Editing a minibinder against a Psychromonas AP2 domain protein

A tyrosine on an exposed strand of the target lay at the centre of this site, with a helix and a strand of the binder both resting against it. The target was an AP2 domain-containing protein from Psychromonas, possibly just one domain of it, and the binder was a 76-residue miniprotein. All structures and binding effects described here were computed, and none was measured.

Target sequence: MIRIYKPGELSSGWSGVRVSVSVNGKSKQAYFSYSTYTDSKALQLAQDKERQLLKQQLKYARNNIKSKRSNTGFKGISFTHEVKVTESGKRYSYPVVTFQHRKDGELTSMKWRINQNLEIPKAMWQEICLRVKNSRTLNAKTYEYMLAHRPDPSAHFGAYKH

Starting binder: SLEERFNRLMDQFLDVFGAPEYMEYEYDGIRFKFKPPPGFRPRNPSDYSYEFELDEEEMRLMMEFLEEQIEEYRRQ

In silico complex, binder last:
């Protein structure tokens, strides 16, 4: 966001342009005085700074992978069931982990069947994390965090036995 | 929002003081600085340009500091 302080607006005599953008939970601000820069130059610098900060904000948003709304704790990754109904009307329900994301503006979903022990094998979790990394363009730190925090489906599907 | 309140307080600070040439303060063992942009050389308060970044806690601490400075000035 850009705010312009016109000459004579402030009692102190300061005039210029403020840029303010929230990035990764931080308020990032810059102030360009009309006494240091011409009006047009101060505005140009403020607009360039705003564009730069909005680019950083997008980069942060891409690496924001945690979600309290998700039953796995990861945005776009969910424990759910895949239901199949036979021609005879029998219903079979399979526990799955899903990854939902947009590809070229279209919502797509990938599914992995969770085994009978209600565990996600390390190799399966590595594949899921790689798909998320490529889809969201994750940095190395976020990717390694995700790899290290493999979710436990047993908390959501219950015990295999009594 | 917190940032909206901070910006209103910054508006008050700019109205009273403008942009001081250099400002540094310490609160609860933490030091804060307003840094001039590269190549900036102010000669009076109306010349000053600066930039900073603050997380939520730093923003609250800075707001307390700014309020104290404004109140102290207005009492004189």
């Amino acid at each position: 966001m850009i705010r312009i302080y016109k000459p004579g607006e402030l009692s102190s005599g300061w005039s210029g342009v403020r840029v303010s953008v929230s990035v990764n939970g931080k308020s990032k601000q810059a102030y360009f005085s009309y006494s240091t820069y011409t009006d047009s130059k101060a505005l140009q610098l403020a607009q360039d700074k705003e564009r730069q900060l909005l680019k950083q904000q997008l980069k942060y948003a891409r690496n924001n992978i945690k979600s309290k709304r998700s039953n796995t704790g990861f945005k776009g990754i969910s424990f759910t069931h895949e239901v199949k109904v036979t021609e005879s009307g029998k219903r079979y329900s399979y526990p799955v982990v899903t990854f939902q994301h947009r590809k070229d503006g279209e919502l797509t979903s990938m599914k992995w069947r969770i085994n009978q022990n209600l565990e996600i094998p390390k190799a399966m979790w590595q594949e899921i994390c790689l798909r998320v990394k490529n889809s969201r363009t994750l940095n190395a730190k976020t990717y390694e965090y995700m790899l290290a925090h493999r979710p436990d489906p047993s908390a959501h599907f219950g015990a295999y036995k009594h | 929002s917190l940032e909206e309140r901070f910006n209103r307080l910054m508006d008050q600070f700019l109205d009273v003081f403008g942009a001081p040439e250099y400002m540094e303060y310490e609160y609860d063992g933490i030091r804060f600085k307003f840094k001039p942009p590269p190549g900036f050389r102010p000669r009076n308060p109306s010349d000053y340009s600066y930039e900073f970044e603050l997380d939520e806690e730093e923003m609250r601490l800075m707001m307390e500091f700014l309020e104290e400075q404004i109140e102290e000035y207005r009492r004189q």

That tyrosine was Y31. The binder's third strand paired with the target's S27, Q29 and Y31 through backbone hydrogen bonds, while its first helix crossed the neighbouring surface and a loop reached toward target S33 to T36. Each mutant was built on the template, meaning the best design so far, and compared with it. Edited residues always belong to the binder.

The first mutant combined M10->Y and F52->E. Helix residue M10 had rested on target Y31, and strand residue F52 had covered target Q29 and Y31 while pairing with the Q29 backbone. It ranked far worse, with no reliable bound structure. Both edits disturbed the cover around Y31, a plausible cause, though their shares could not be separated.

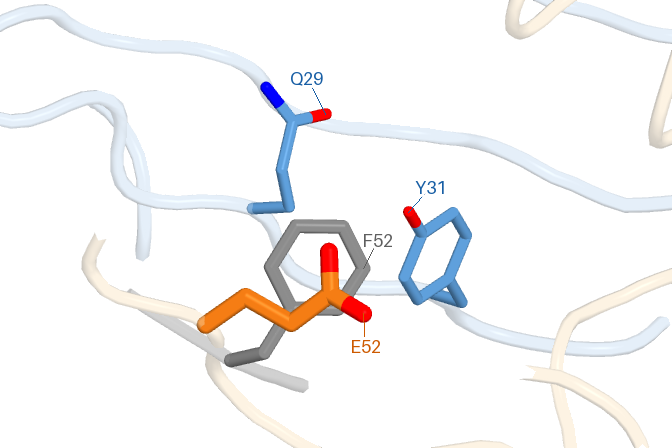
F52->E beside target Q29 and Y31, with the old side chain gray, the new one orange and target residues blue. Throughout, dashed lines are the polar contacts of just the one model drawn; some don't hold up in repeat predictions, and the text doesn't count them.

Next came D15->S with E53->N. In the helix, D15 had hydrogen-bonded to the backbone of target S11 and S12; on the strand, E53 had formed a salt bridge with target K28. Predicted affinity was much lower, and the binder's placement became uncertain. Shortening both side chains may have left their partners out of reach, but either edit could have been responsible.

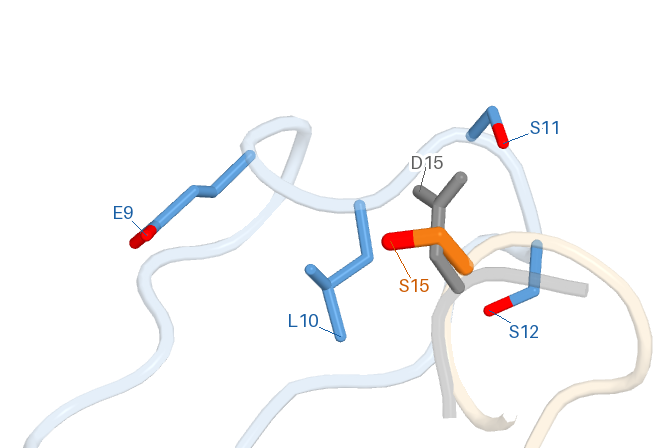
D15->S beside target E9, L10, S11 and S12.

D55->E lengthened a loop residue that had only grazed target G25 and K26. The ranking was essentially unchanged. E55 now lay against K26, but this peripheral contact apparently added little.

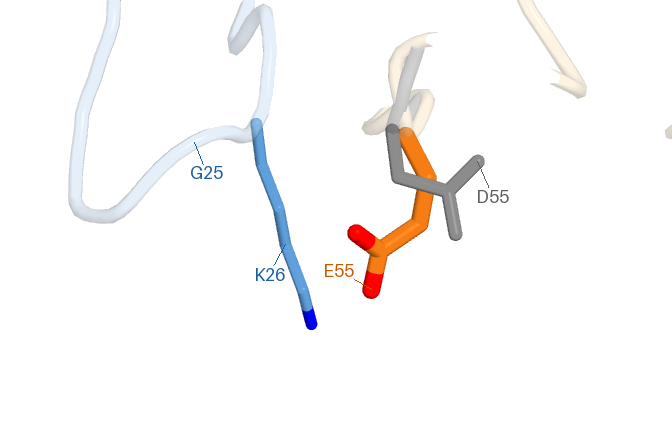
D55->E beside target G25 and K26.

F52->E was then made alone, replacing the ring that had covered target Q29 and Y31. This mutant ranked worse and yielded no trustworthy complex. A carboxylate is costly to shield from water and probably could not replace the ring's packing. The smaller drop than in the first mutant suggested that M10->Y had also done harm there.

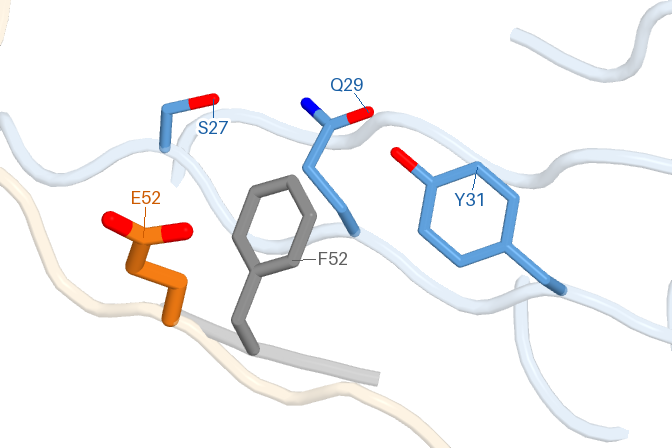
F52->E beside target S27, Q29 and Y31.

Y50->F and E53->Q changed two strand positions together. Y50 had paired with the backbone of target Y31 and leaned on that residue, and E53 had held the salt bridge to target K28. Predicted affinity was far higher, and this mutant became the template. F50 kept the Y31 contacts, while Q53 touched K28 without a salt bridge. Elsewhere, binder D15, P37 and Y48 gained packing on target L10, F32 and W14, respectively. Losing the hydroxyl may have let the ring settle better, although this pair alone could not assign the credit.

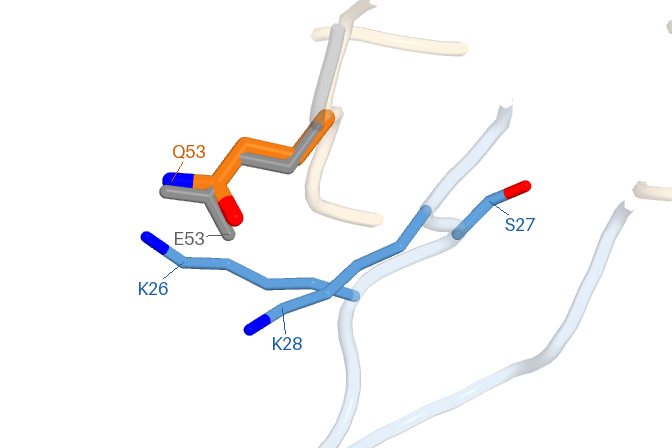
E53->Q beside target K26, S27 and K28.

S46->R put a long, charged side chain at a loop position that by now had no stable target contact. It ranked about level with the template. R46 merely brushed target W14 and presumably stayed mostly in solvent.

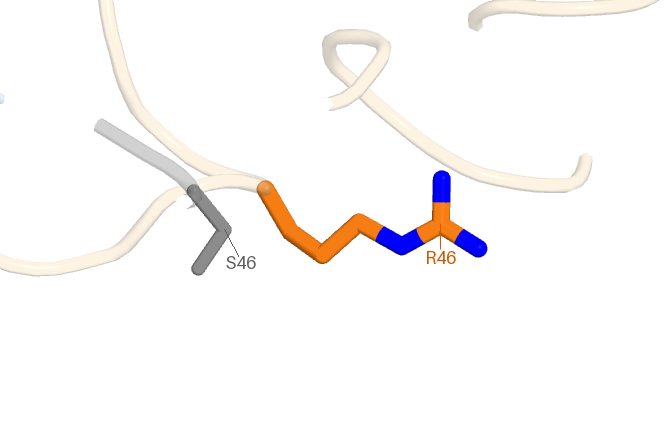
S46->R, with the old binder overlaid on the new pose and no target residue near enough to draw.

Another mutant joined D15->E to L54->F. D15 had touched target L10 and hydrogen-bonded to S11 and S12, while L54 had paired with the backbone of target S27. Predicted affinity fell. Both new residues kept those bonds, but in the binder's loop Y48 lost its packing and S49 its bond to target T36. The longer glutamate might have shifted the binder, though neither edit was tested alone.

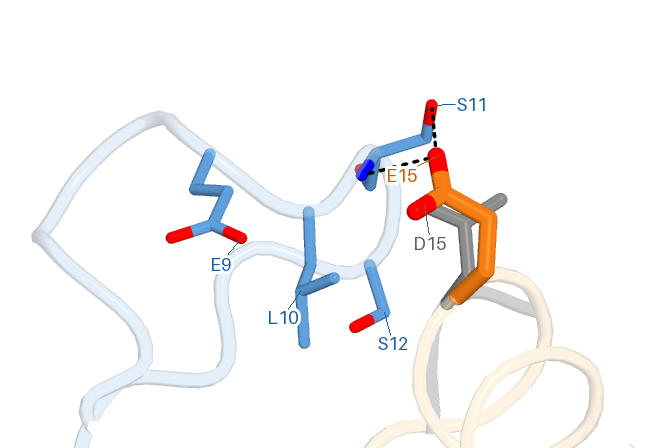
D15->E beside target E9, L10, S11 and S12.

V16->I enlarged a helix residue that had scarcely reached target S12. The ranking held steady. I16 was just as remote, so the extra carbon probably had nothing to pack against.

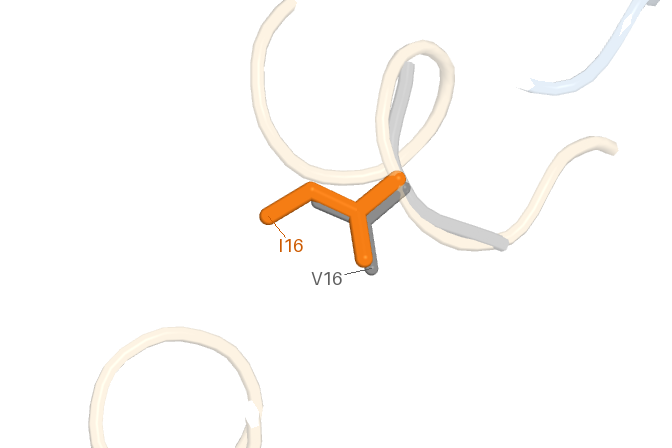
V16->I, with no target residue near enough to draw.

E3->Q was paired with Y48->S. Helix residue E3 had hydrogen-bonded to target S20 and S27; loop residue Y48 had touched target W14 and S35, bonding to W14 through its backbone. Predicted affinity barely moved. Q3 kept only the S27 bond, and S48 kept the backbone bond while adding a hydrogen bond to S35. Neither original side chain seemed essential.

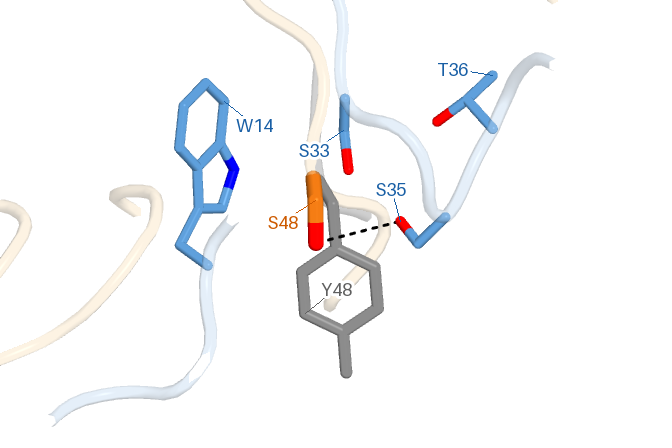
Y48->S beside target W14, S33, S35 and T36.

P37->L replaced a loop proline that had rested on target F32. The mutant ranked better and became the template. L37 stayed on F32, and the helix gained packing, with binder D11 against target R3 and binder L14 against target L10 and W14, although binder Y48 lost its packing. Leucine's larger, flexible hydrophobic side chain probably suited the aromatic ring, and a freer loop may have helped the helix settle.

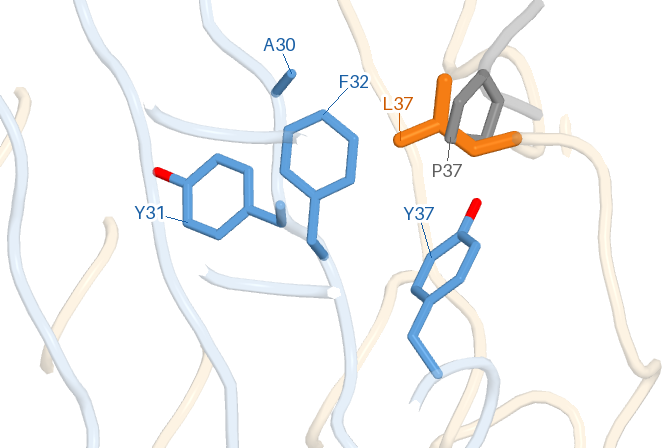
P37->L beside target A30, Y31, F32 and Y37.

E3->F and Q53->E followed, at positions that had bonded to target S20 and S27 and touched target K28, respectively. The pair ranked much like the template. F3 lay on target S22 and S27, and E53 restored the K28 salt bridge, with no evident net benefit.

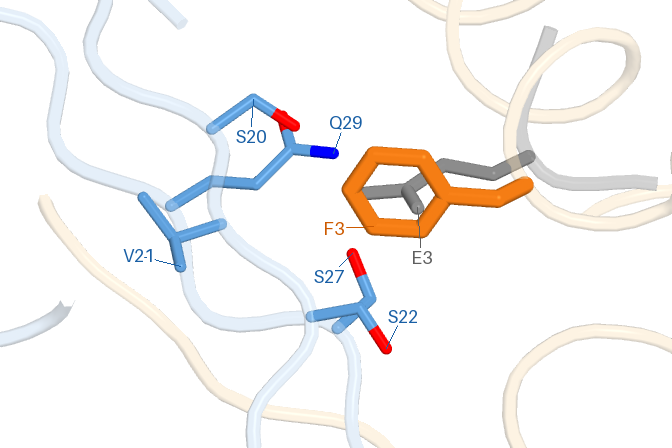
E3->F beside target S20, V21, S22, S27 and Q29.

E3->F alone also replaced the glutamate that had bonded to target S20 and S27. Predicted affinity was similar. The ring again lay on S22 and S27, suggesting that packing and hydrogen bonding were roughly interchangeable here.

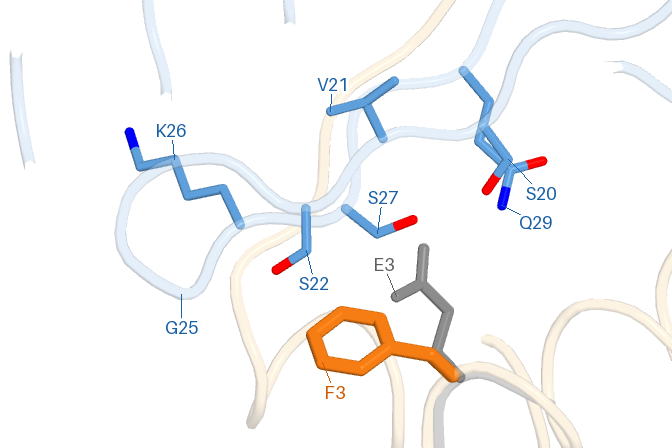
E3->F beside target S20, V21, S22, G25, K26, S27 and Q29.

F50->P altered the strand residue that had both paired with and packed against target Y31. It ranked far worse. P50 still touched Y31 and kept a backbone bond, but binder M10 lost Y31, and binder D11 lost its packing on target R3 and Y5. Proline lacks both an aromatic ring and a backbone NH, so it likely weakened the strand pairing and unsettled the helix.

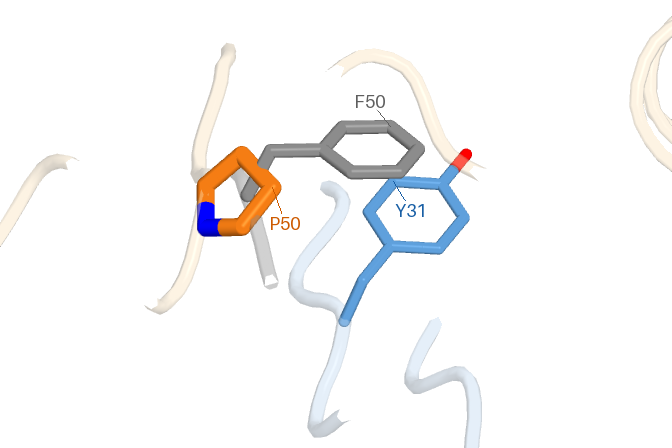
F50->P beside target Y31.

Q53->E, now by itself, returned a charge to the residue touching target K28. The ranking did not appreciably change, even though the salt bridge came back. An exposed ion pair often gains little over hydration. This also pointed to Y50->F as the likelier source of the earlier large gain.

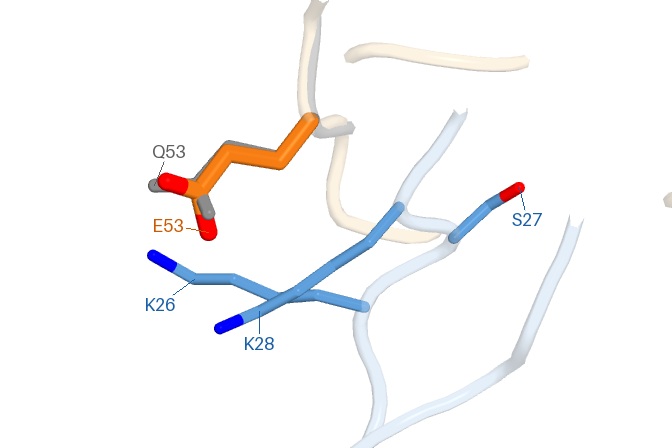
Q53->E beside target K26, S27 and K28.

F40->V shrank a loop residue that had lain on target T36 and bonded to it through the backbone. Predicted affinity stayed about the same. V40 hardly reached S35 or T36, while binder D15 and G18 gained bonds to target S11 and S12, perhaps compensating.

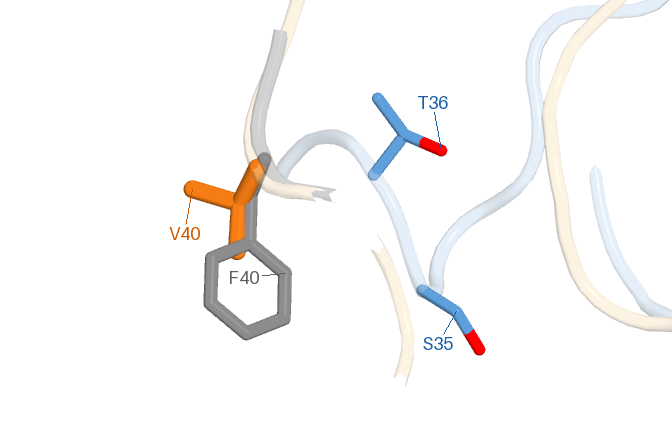
F40->V beside target S35 and T36.

F17->Y came with S49->D. Helix residue F17 had only skimmed target S12, whereas loop residue S49 had touched target F32 and bonded to S33 and T36. Predicted affinity dropped sharply. Y17 remained marginal, and D49 traded the T36 bond for one to target Y37. Binder P38 lost its bond to Y37, and binder L14 lost target L10 and W14. A charge beside F32 may have been costly, or the new hydroxyl may have disturbed the binder's own packing.

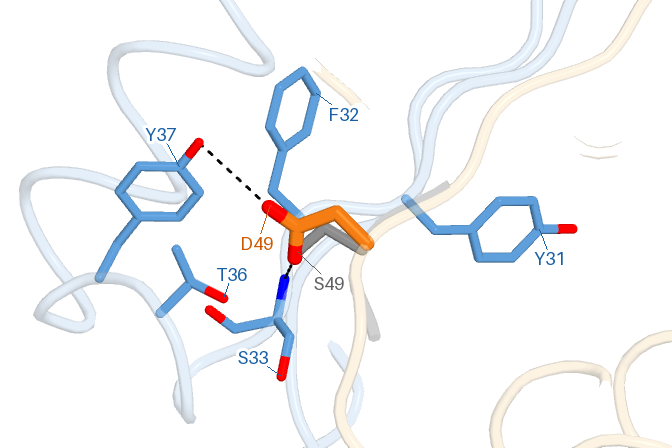
S49->D beside target Y31, F32, S33, T36 and Y37.

Y48->F and L54->F changed two residues that had bonded through their backbones to target W14 and S27, respectively. This mutant ranked on a par with the template. Both bonds survived, as expected of main-chain contacts. Tolerance of F54 here cast suspicion on D15->E in the earlier pair, although the template had since changed.

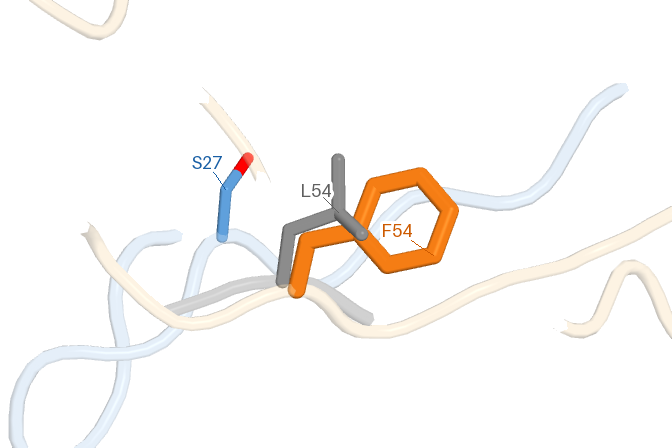
L54->F beside target S27.

L14->Y was combined with E51->A. Helix residue L14 had nestled among target Y5, L10, W14 and Y31, and strand residue E51 had touched target A30 and formed a salt bridge with target K49. The mutant ranked far worse, and no dependable complex emerged. Tyrosine may have overfilled the leucine's pocket, but the removed salt bridge could also have mattered.

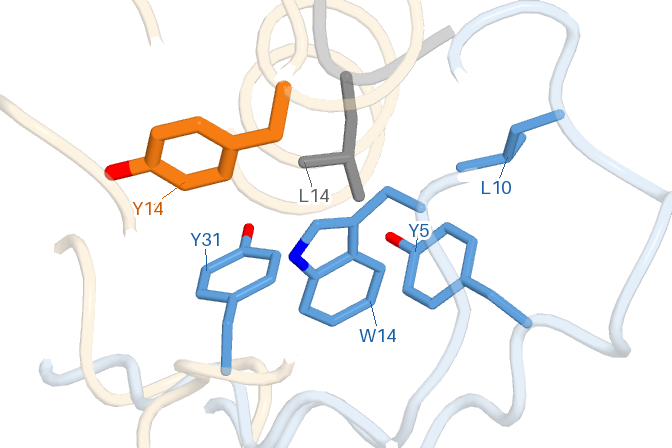
L14->Y overlaid on the earlier design's pose, beside target Y5, L10, W14 and Y31.

S46->T added a methyl group to a loop residue at the fringe of target W14. Predicted affinity was effectively unchanged. T46 stayed at the fringe, consistent with the earlier indifference to arginine.

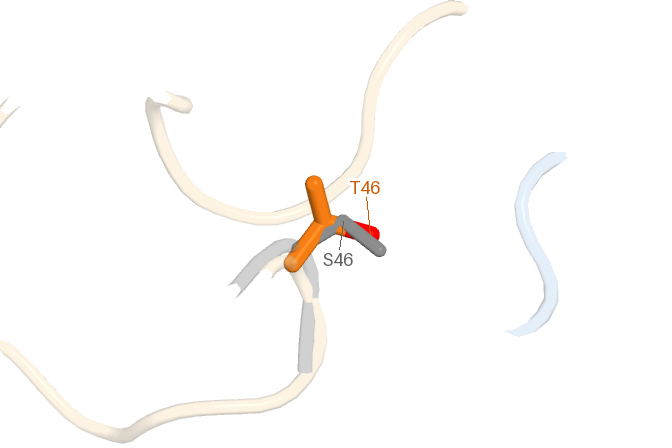
S46->T, with no target residue near enough to draw.

The best design overall carried Y50->F, E53->Q and P37->L. It ranked far better than the start, and its interface was predicted with confidence.

Final binder: SLEERFNRLMDQFLDVFGAPEYMEYEYDGIRFKFKPLPGFRPRNPSDYSFEFQLDEEEMRLMMEFLEEQIEEYRRQ

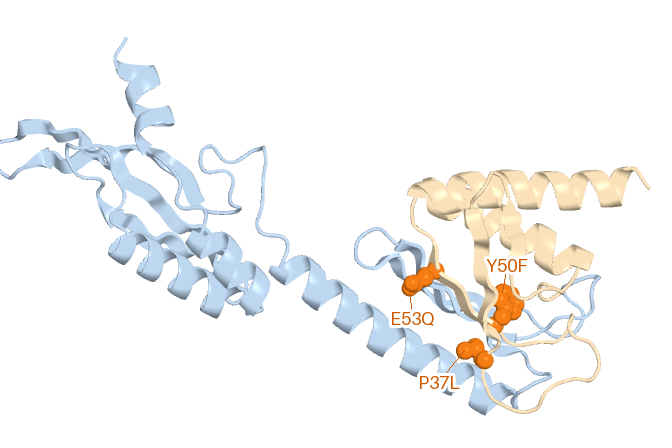
The final complex, with the target pale blue, the binder pale orange and side chains that differ from the start as orange spheres.

The predictions favored a binder that paired a strand with target S27 to Y31 and surrounded Y31 with nonpolar side chains: phenylalanine at binder positions 50 and 52, methionine at 10 and leucine at 14. They also favored leucine over proline at binder 37, against target F32. Among the binder's polar residues, the best design kept D11 against target R3 and R18, D15 at target S11 and S12, S49 at target S33 and T36, and E51 against target K49, though none was tested alone.

Binder positions 3, 16, 40, 46, 48, 53, 54 and 55 tolerated at least some change, and a salt bridge to target K28 brought no predicted benefit. The clearest things to avoid were proline at 50 and glutamate at 52. Tyrosine at 10 or 14, replacement of D15 and aspartate at 49 were also suspect, but only on the evidence of paired edits.